The binder, a nanobody, covers a patch of the acyl carrier protein from a Clostridiaceae bacterium where the first and last helices meet neighbouring loops, mixing acidic, polar and hydrophobic side chains. All structures and outcomes here come from computation, and none has been measured.

Target: MSSQEIFEEIRELIADQLGLEEENITMDSNIIDDLNADSLDIVDIVVTIENEYDISIPDEDAQRLATVGDAVDFIYQQNK

Starting nanobody: EVQLVESGGGLVQAGGSLRLSCVASGIILQLFAMAWYRQPPGNERDWVATILARRLDYADSVKGRFTVSRDNAKNTLYLQMNSLEPEDTATYYCWDEDNKIWGQGTLVTVSS

Structure prediction before any mutation:
Amino acid sequence: MSSQEIFEEIRELIADQLGLEEENITMDSNIIDDLNADSLDIVDIVVTIENEYDISIPDEDAQRLATVGDAVDFIYQQNK
Amino acid sequence: EVQLVESGGGLVQAGGSLRLSCVASGIILQLFAMAWYRQPPGNERDWVATILARRLDYADSVKGRFTVSRDNAKNTLYLQMNSLEPEDTATYYCWDEDNKIWGQGTLVTVSS
């Protein structure tokens, strides 16, 4: 799965979860600071990613997923 | 059609520096996994560096000497090569890992 395809899916997932427009979400968007996610949103986003991509995201890795691009890169590297 | 065009190669003395460029068309570089490879004369292509959306990784042989970067406004990938050694002599290639596309390459020759 390409990095671009992952980004498009993650962007849609985040937009749906947070009630945002996809066009306002970029690789550089900070999920908390720019997109205003709270702690429950982060938990829901992480769980949805784990289920969608059939992966495990340990707490230490989840804490490092500050931007949309961080999430995309993590998923991309799991599929290599 | 996706195209990658490298430039900036040339002849340089050991200890010198060069900056390579890879201009992309048909894609937005930030959205793709990109890499630099090199092929020394008479040898196989070797991985040099990878740049993802946020993450960077380097081959051990170039760590601390080479830096990869991206200018999103120019849709250009860069490889800054410092402290060049004769063993760095190679044709350097830009690689789009997602689309499986190579550039044409740019030759770097490091003289002793």
């Amino acid at each position: 799965m390409s990095s671009q395809e992952i980004f498009e899916e993650i962007r849609e997932l985040i937009a749906d979860q947070l009630g945002l427009e996809e066009e306002n979400i970029t690789m550089d968007s900070n999920i908390i600071d720019d997109l205003n996610a709270d702690s429950l949103d982060i938990v829901d986003i992480v769980v949805t990613i784990e289920n969608e991509y059939d992966i495990s995201i340990p707490d230490e890795d989840a804490q490092r997923l500050a931007t949309v691009g961080d999430a995309v890169d993590f998923i991309y590297q799991q599929n290599k | 059609e996706v195209q990658l065009v490298e430039s900036g190669g040339g002849l340089v003395q050991a200890g010198g520096s060069l900056r390579l460029s890879c201009v992309a068309s048909g894609i937005i570089l930030q959205l793709f996994a990109m890499a630099w490879y090199r092929q020394p004369p008479g040898n196989e292509r070797d991985w040099v560096a990878t740049i993802l959306a946020r993450r960077l990784d380097y081959a051990d042989s170039v760590k601390g000497r080479f830096t990869v970067s991206r200018d999103n406004a120019k849709n250009t990938l860069y490889l800054q090569m410092n402290s060049l050694e004769p063993e760095d002599t190679a044709t350097y290639y830009c690689w789009d890992e997602d689309n499986k596309i190579w550039g044409q390459g740019t030759l770097v020759t490091v003289s002793s």

Numbering runs sequentially along each chain. Every variant is built on, and compared with, the working design, the best so far.

## Variant 1: three loops

Q: Binder Q30 in CDR1 touches target M27 and hydrogen-bonds to D28. L52 in CDR2 rests against target D73, Y76 and Q77, and E97 in CDR3 grazes Y76 and K80. What do Q30E, L52H and E97Q do together?

A: Predicted affinity falls sharply. No reliable binding arrangement emerges, and no single change can be blamed.

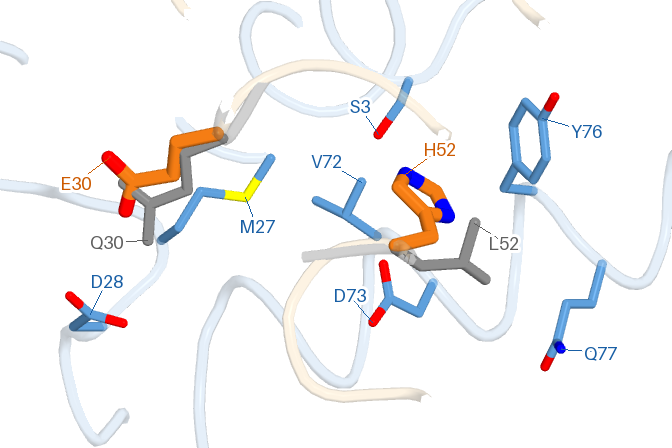
L52H and Q30E overlaid on the earlier pose near target M27, D28, D73 and Y76, with old side chains gray, new ones orange and target residues blue. In every panel, a dashed line is a polar contact in that particular model; the text follows the consensus of the predictions, so the two can differ.

## Variant 2: positions 32, 54 and 57

Q: Binder F32 in CDR1 touches target Q4. In CDR2, R54 forms salt bridges with target D28 and D70 and contacts T67, G69 and D73, while D57 has no lasting contact. What follows from F32Y, R54S and D57E?

A: Predicted affinity holds about level, and the starting design stays. Y32 still touches Q4, and S54 hydrogen-bonds to D70. The salt bridges seem dispensable, unless the other changes compensate.

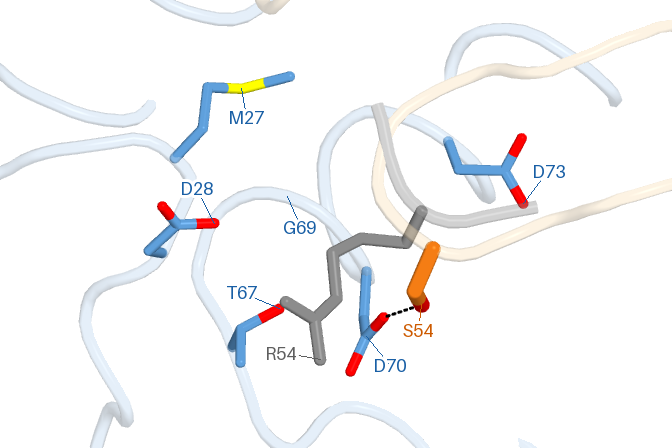
R54S beside target D28, T67 and D70.

## Variant 3: position 52

Q: Binder L52 lies against target D73, Y76 and Q77 on the last helix. How does L52H fare alone?

A: It is predicted to diminish binding greatly, leaving the docking uncertain. With the present neighbouring residues, a polar ring may be unable to replace leucine's packing.

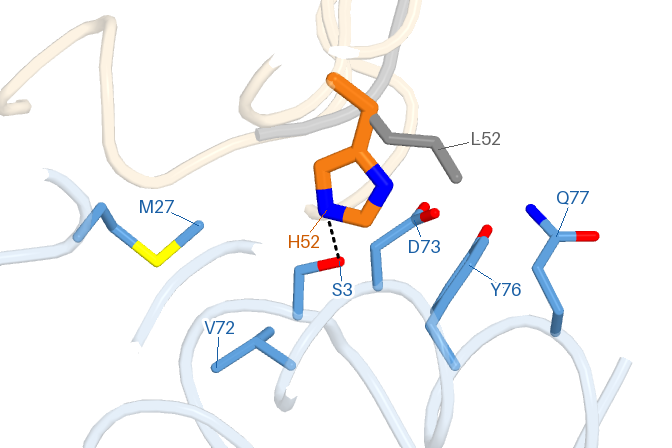
L52H beside target D73, Y76 and Q77.

## Variant 4: position 31

Q: Binder L31 in CDR1 nestles against target Q4, F7 and M27, with a backbone-to-backbone hydrogen bond to Q4. What does L31N do?

A: Predicted affinity falls, and the nanobody has no dependable placement. Asparagine is close to leucine in size, but its polar amide probably suits the greasy F7 and M27 poorly.

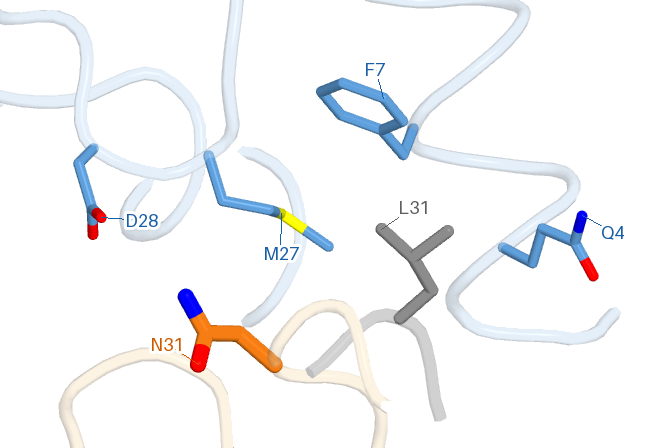
L31N overlaid on the earlier pose near target Q4, F7 and M27.

## Variant 5: position 98

Q: Binder D98 in CDR3 touches target S2 and hydrogen-bonds to Y76 and the backbone of S3. What happens with D98H?

A: Predicted affinity drops steeply, with no trustworthy pose. A small carboxylate is well suited to accepting hydrogen bonds from exposed backbone at a helix start, which histidine probably does less well.

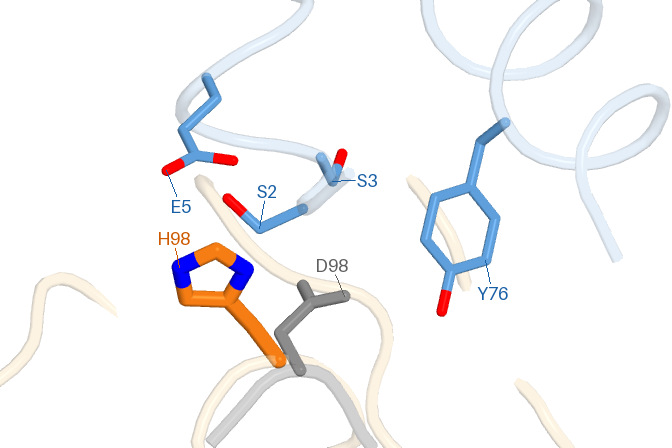
D98H overlaid on the earlier pose near target S2, S3 and Y76.

## Variant 6: position 54

Q: Binder R54 reaches target D28 and D70 and lies along T67 and G69. What is the effect of R54Y?

A: The change is predicted to diminish binding severely, and the complex is poorly defined. Since serine passes in variant 2, lost charge is an incomplete explanation. The rigid, bulky ring may simply not fit.

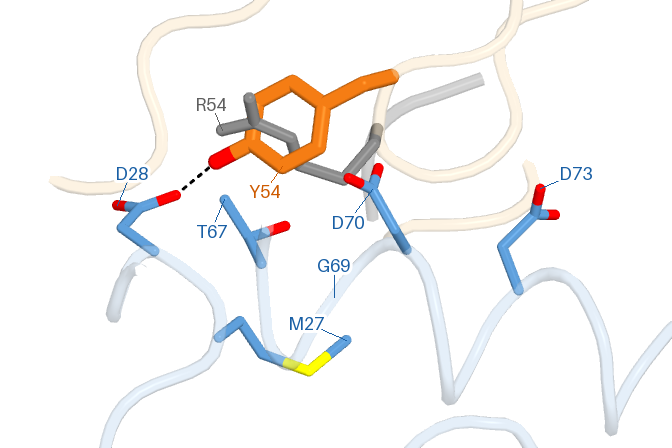
R54Y beside target D28, T67, G69 and D70.

## Variant 7: tryptophan at 98

Q: Binder D98 links target Y76 to the backbone of S3. How does D98W compare?

A: Predicted affinity falls a long way, without a convincing pose. Tryptophan offers more surface but likely cannot accept aspartate's hydrogen bonds.

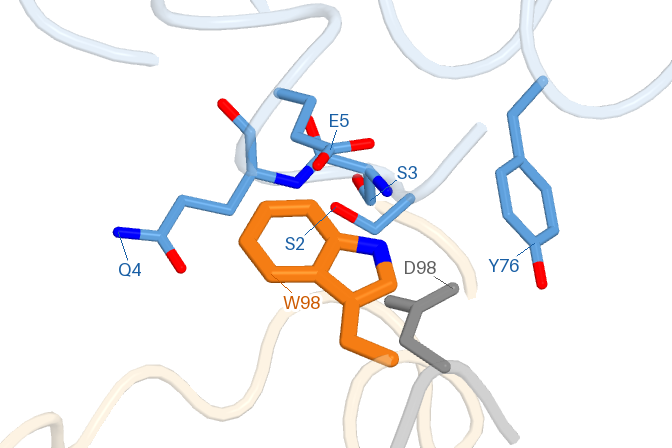
D98W overlaid on the earlier pose near target S2, S3 and Y76.

## Variant 8: threonine at 98

Q: With binder D98 still beside target S2, S3 and Y76, what does the small, polar replacement D98T do?

A: It too is predicted to diminish binding greatly, and placement is again unreliable. Bulk alone cannot explain all three losses here, so the carboxylate itself probably matters.

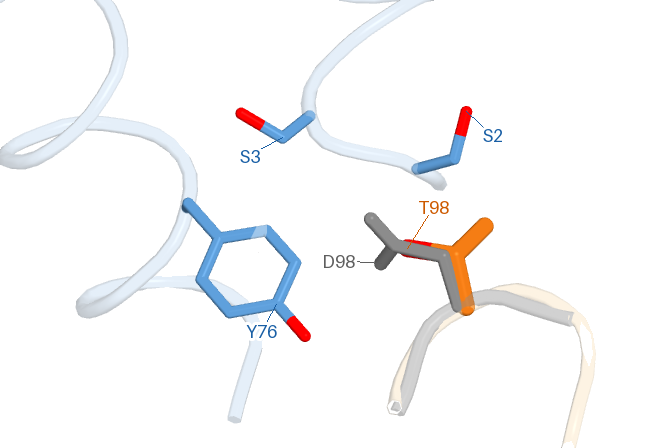
D98T overlaid on the earlier pose near target S2, S3 and Y76.

## Variant 9: positions 31, 33 and 97

Q: Binder L31 contacts target Q4, F7 and M27, A33 in CDR1 sits against Y76, and E97 brushes Y76 and K80. What comes of L31V, A33L and E97L?

A: A large fall in predicted affinity follows, with no settled pose. L33 might crowd Y76, but the three changes cannot be separated.

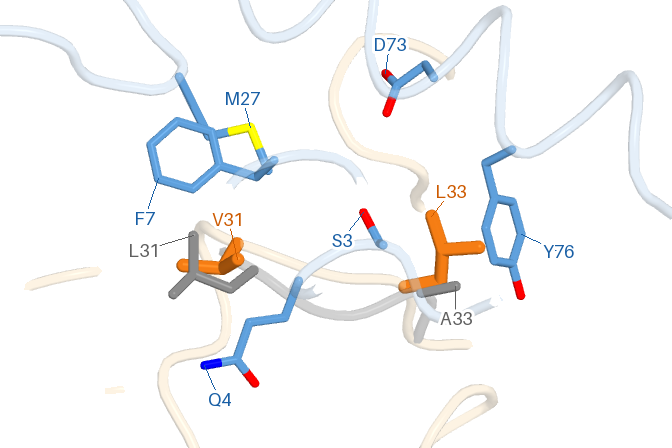
L31V and A33L overlaid on the earlier pose near target F7, M27 and Y76.

## Variant 10: leucine at 32

Q: Binder F32 leans on target Q4. What does F32L do?

A: Predicted affinity rises, and this becomes the working design. L32 only skims S3 and Q4. Binder E97 gains a hydrogen bond to target Y76, while D98 loses its own, instead touching S3 and bonding to the Q4 backbone. Removing the ring may let CDR3 settle better.

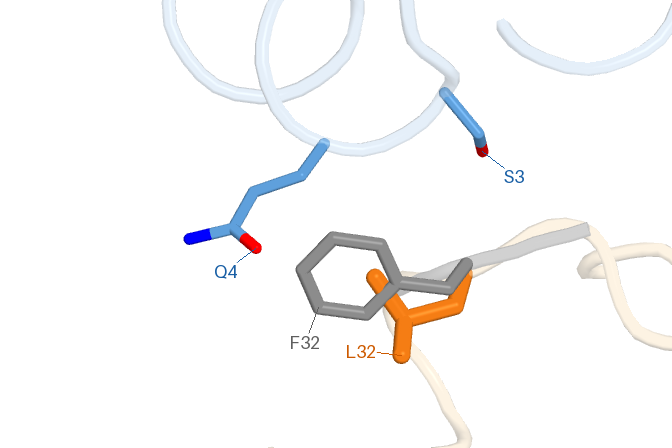
F32L beside target S3 and Q4.

## Variant 11: positions 30, 31 and 52

Q: Binder Q30 contacts target M27 and D28. L31 touches Q4, F7 and M27 and makes backbone bonds with S3 and Q4, while L52 meets D73, Y76 and Q77. What do Q30E, L31V and L52H do now?

A: The trio is predicted to boost binding, and all three carry forward. H52 hydrogen-bonds to S3 and D73 and fits against V72 and Y76, bridging both helices. V31 keeps the hydrophobic contacts but loses the Q4 backbone bond. E30 stays on M27, near the like charge of D28.

Elsewhere, binder R55 gains a salt bridge to target D73 and E97 settles against Y76. R54 loses its bridge to D28, and A53 loses its contacts with M27 and D73. Given variant 3, histidine apparently needs the altered CDR1, though no change earns the credit alone.

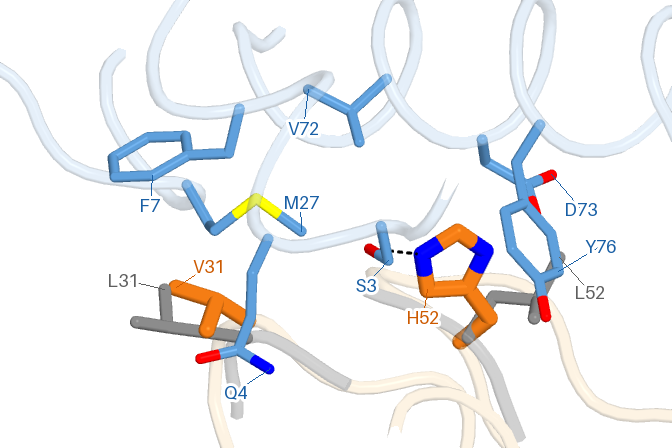
L52H and L31V beside target S3, F7, M27, D73 and Y76.

## Variant 12: position 97

Q: Binder E97 now rests on target Y76 and hydrogen-bonds to it. What does E97Q do?

A: Predicted affinity falls, so glutamate stays. Q97 hardly reaches Y76, and the lost bond and packing plausibly account for the decline in this setting.

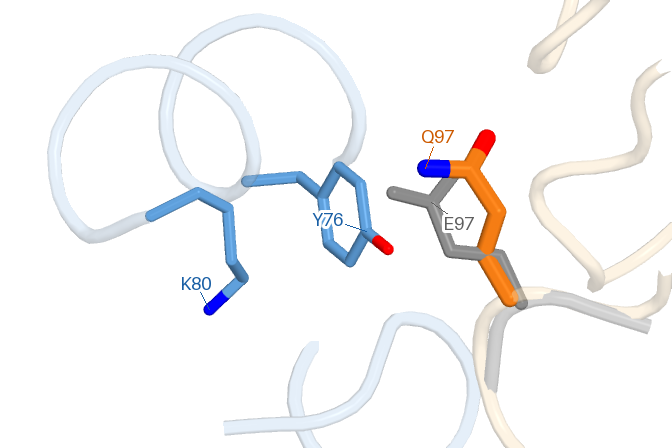
E97Q beside target Y76 and K80.

## Variant 13: serine at 32

Q: Binder L32 makes only glancing contact with target S3 and Q4. What about L32S?

A: Predicted affinity rises, and serine joins the working design. S32 just brushes S3. Binder D98 regains its bond to target Y76, giving up its packing against S3 and its Q4 backbone bond. Position 32 seems to serve best by leaving room.

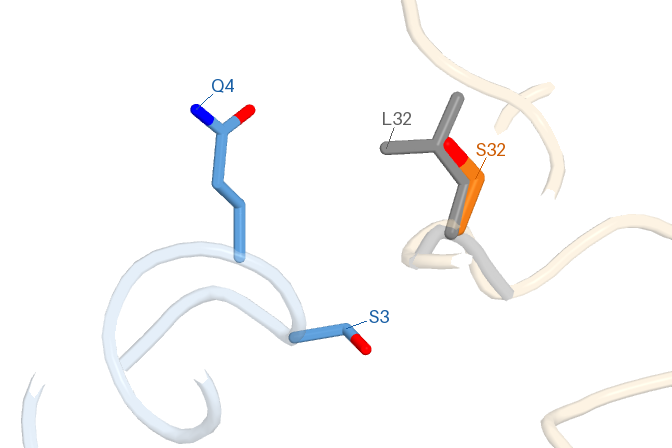
L32S beside target S3 and Q4.

## Variant 14: position 97 with S32 present

Q: Binder E97 now has a hydrogen bond to target Y76 and a salt bridge with K80. What does E97Q do here?

A: This time it is predicted to boost binding, and it is kept. Q97 loses both interactions and merely grazes Y76, so its contacts do not explain the gain. The two tests differ only at position 32, suggesting that these positions are coupled.

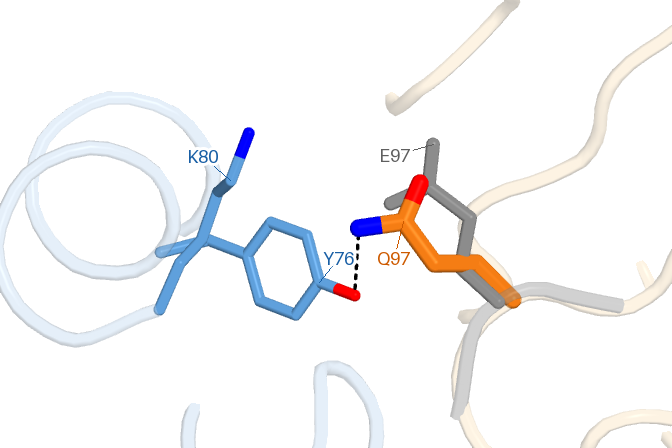
E97Q beside target Y76 and K80.

## Variant 15: positions 28, 29 and 34

Q: Binder I28, L29 and M34 in CDR1 make no persistent target contact. What results from I28E, L29I and M34L?

A: Predicted affinity is essentially unchanged, and the working design stands. The new residues also stay clear of the target, which probably explains the indifference.

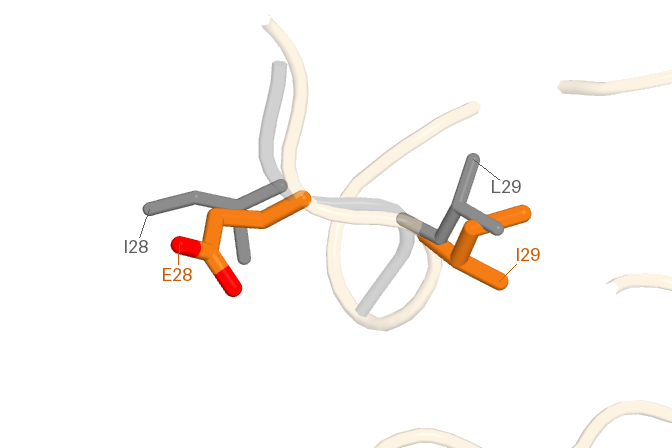
I28E and L29I, with no target residue close enough to draw.

## Variant 16: position 55

Q: Binder R55 in CDR2 lies against target D73 and Q77, forming a salt bridge with D73. What does R55S do?

A: Predicted affinity hardly moves, and arginine stays. S55 makes only faint contact with D73. The bridge may add little because charged groups pay to shed water when they pair.

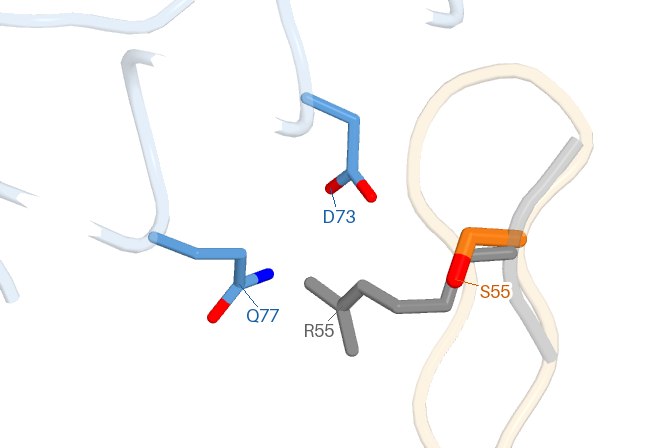
R55S beside target D73 and Q77.

## Variant 17: position 100

Q: Binder K100 in CDR3 has no stable contact with the target. What does the charge reversal K100E do?

A: It leaves predicted affinity about the same and is not adopted. E100 makes no lasting contact either, so its charge is probably too remote to matter.

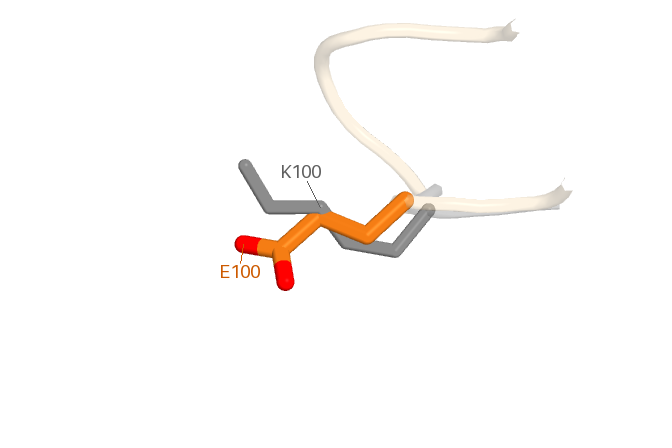
K100E, with no target residue close enough to draw.

## What the target wants

The best design is variant 14, carrying Q30E, L31V, F32S, L52H and E97Q. Its predicted affinity is far above the starting design's, and its interface is modelled with confidence.

Final nanobody: EVQLVESGGGLVQAGGSLRLSCVASGIILEVSAMAWYRQPPGNERDWVATIHARRLDYADSVKGRFTVSRDNAKNTLYLQMNSLEPEDTATYYCWDQDNKIWGQGTLVTVSS

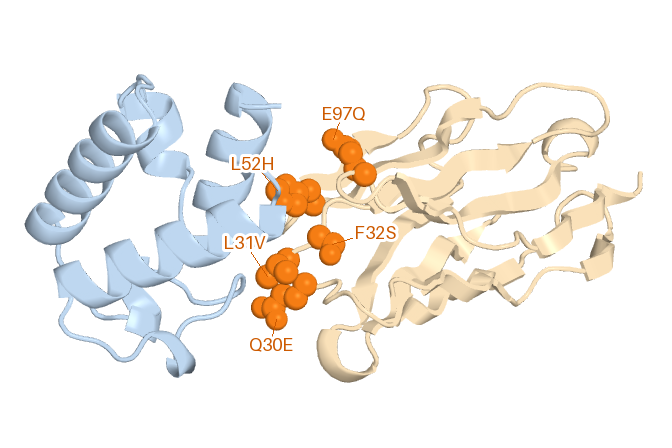
The final complex, with the target pale blue, the binder pale orange and side chains that differ from the start as orange spheres.

The predictions favor a hydrophobic side chain at binder position 31 against target F7 and M27, and aspartate at 98 bonding to target Y76 and the S3 backbone. They favor a small residue at 32. Histidine at binder 52 links target S3 and D73, but is favored only alongside E30, V31 and a smaller residue at 32. Glutamine at 97 is preferred with S32, but not with L32.

Binder A33 rests on target Y76, and R54 and R55 pair with target D70 and D73, although serine appears tolerable in place of either arginine. Changes away from the interface make little predicted difference.

The predictions argue against asparagine at 31, tyrosine at 54, and histidine, tryptophan or threonine at 98. They also favor retesting a change once its neighbours have changed, since the same side chain can help in one setting and hurt in another.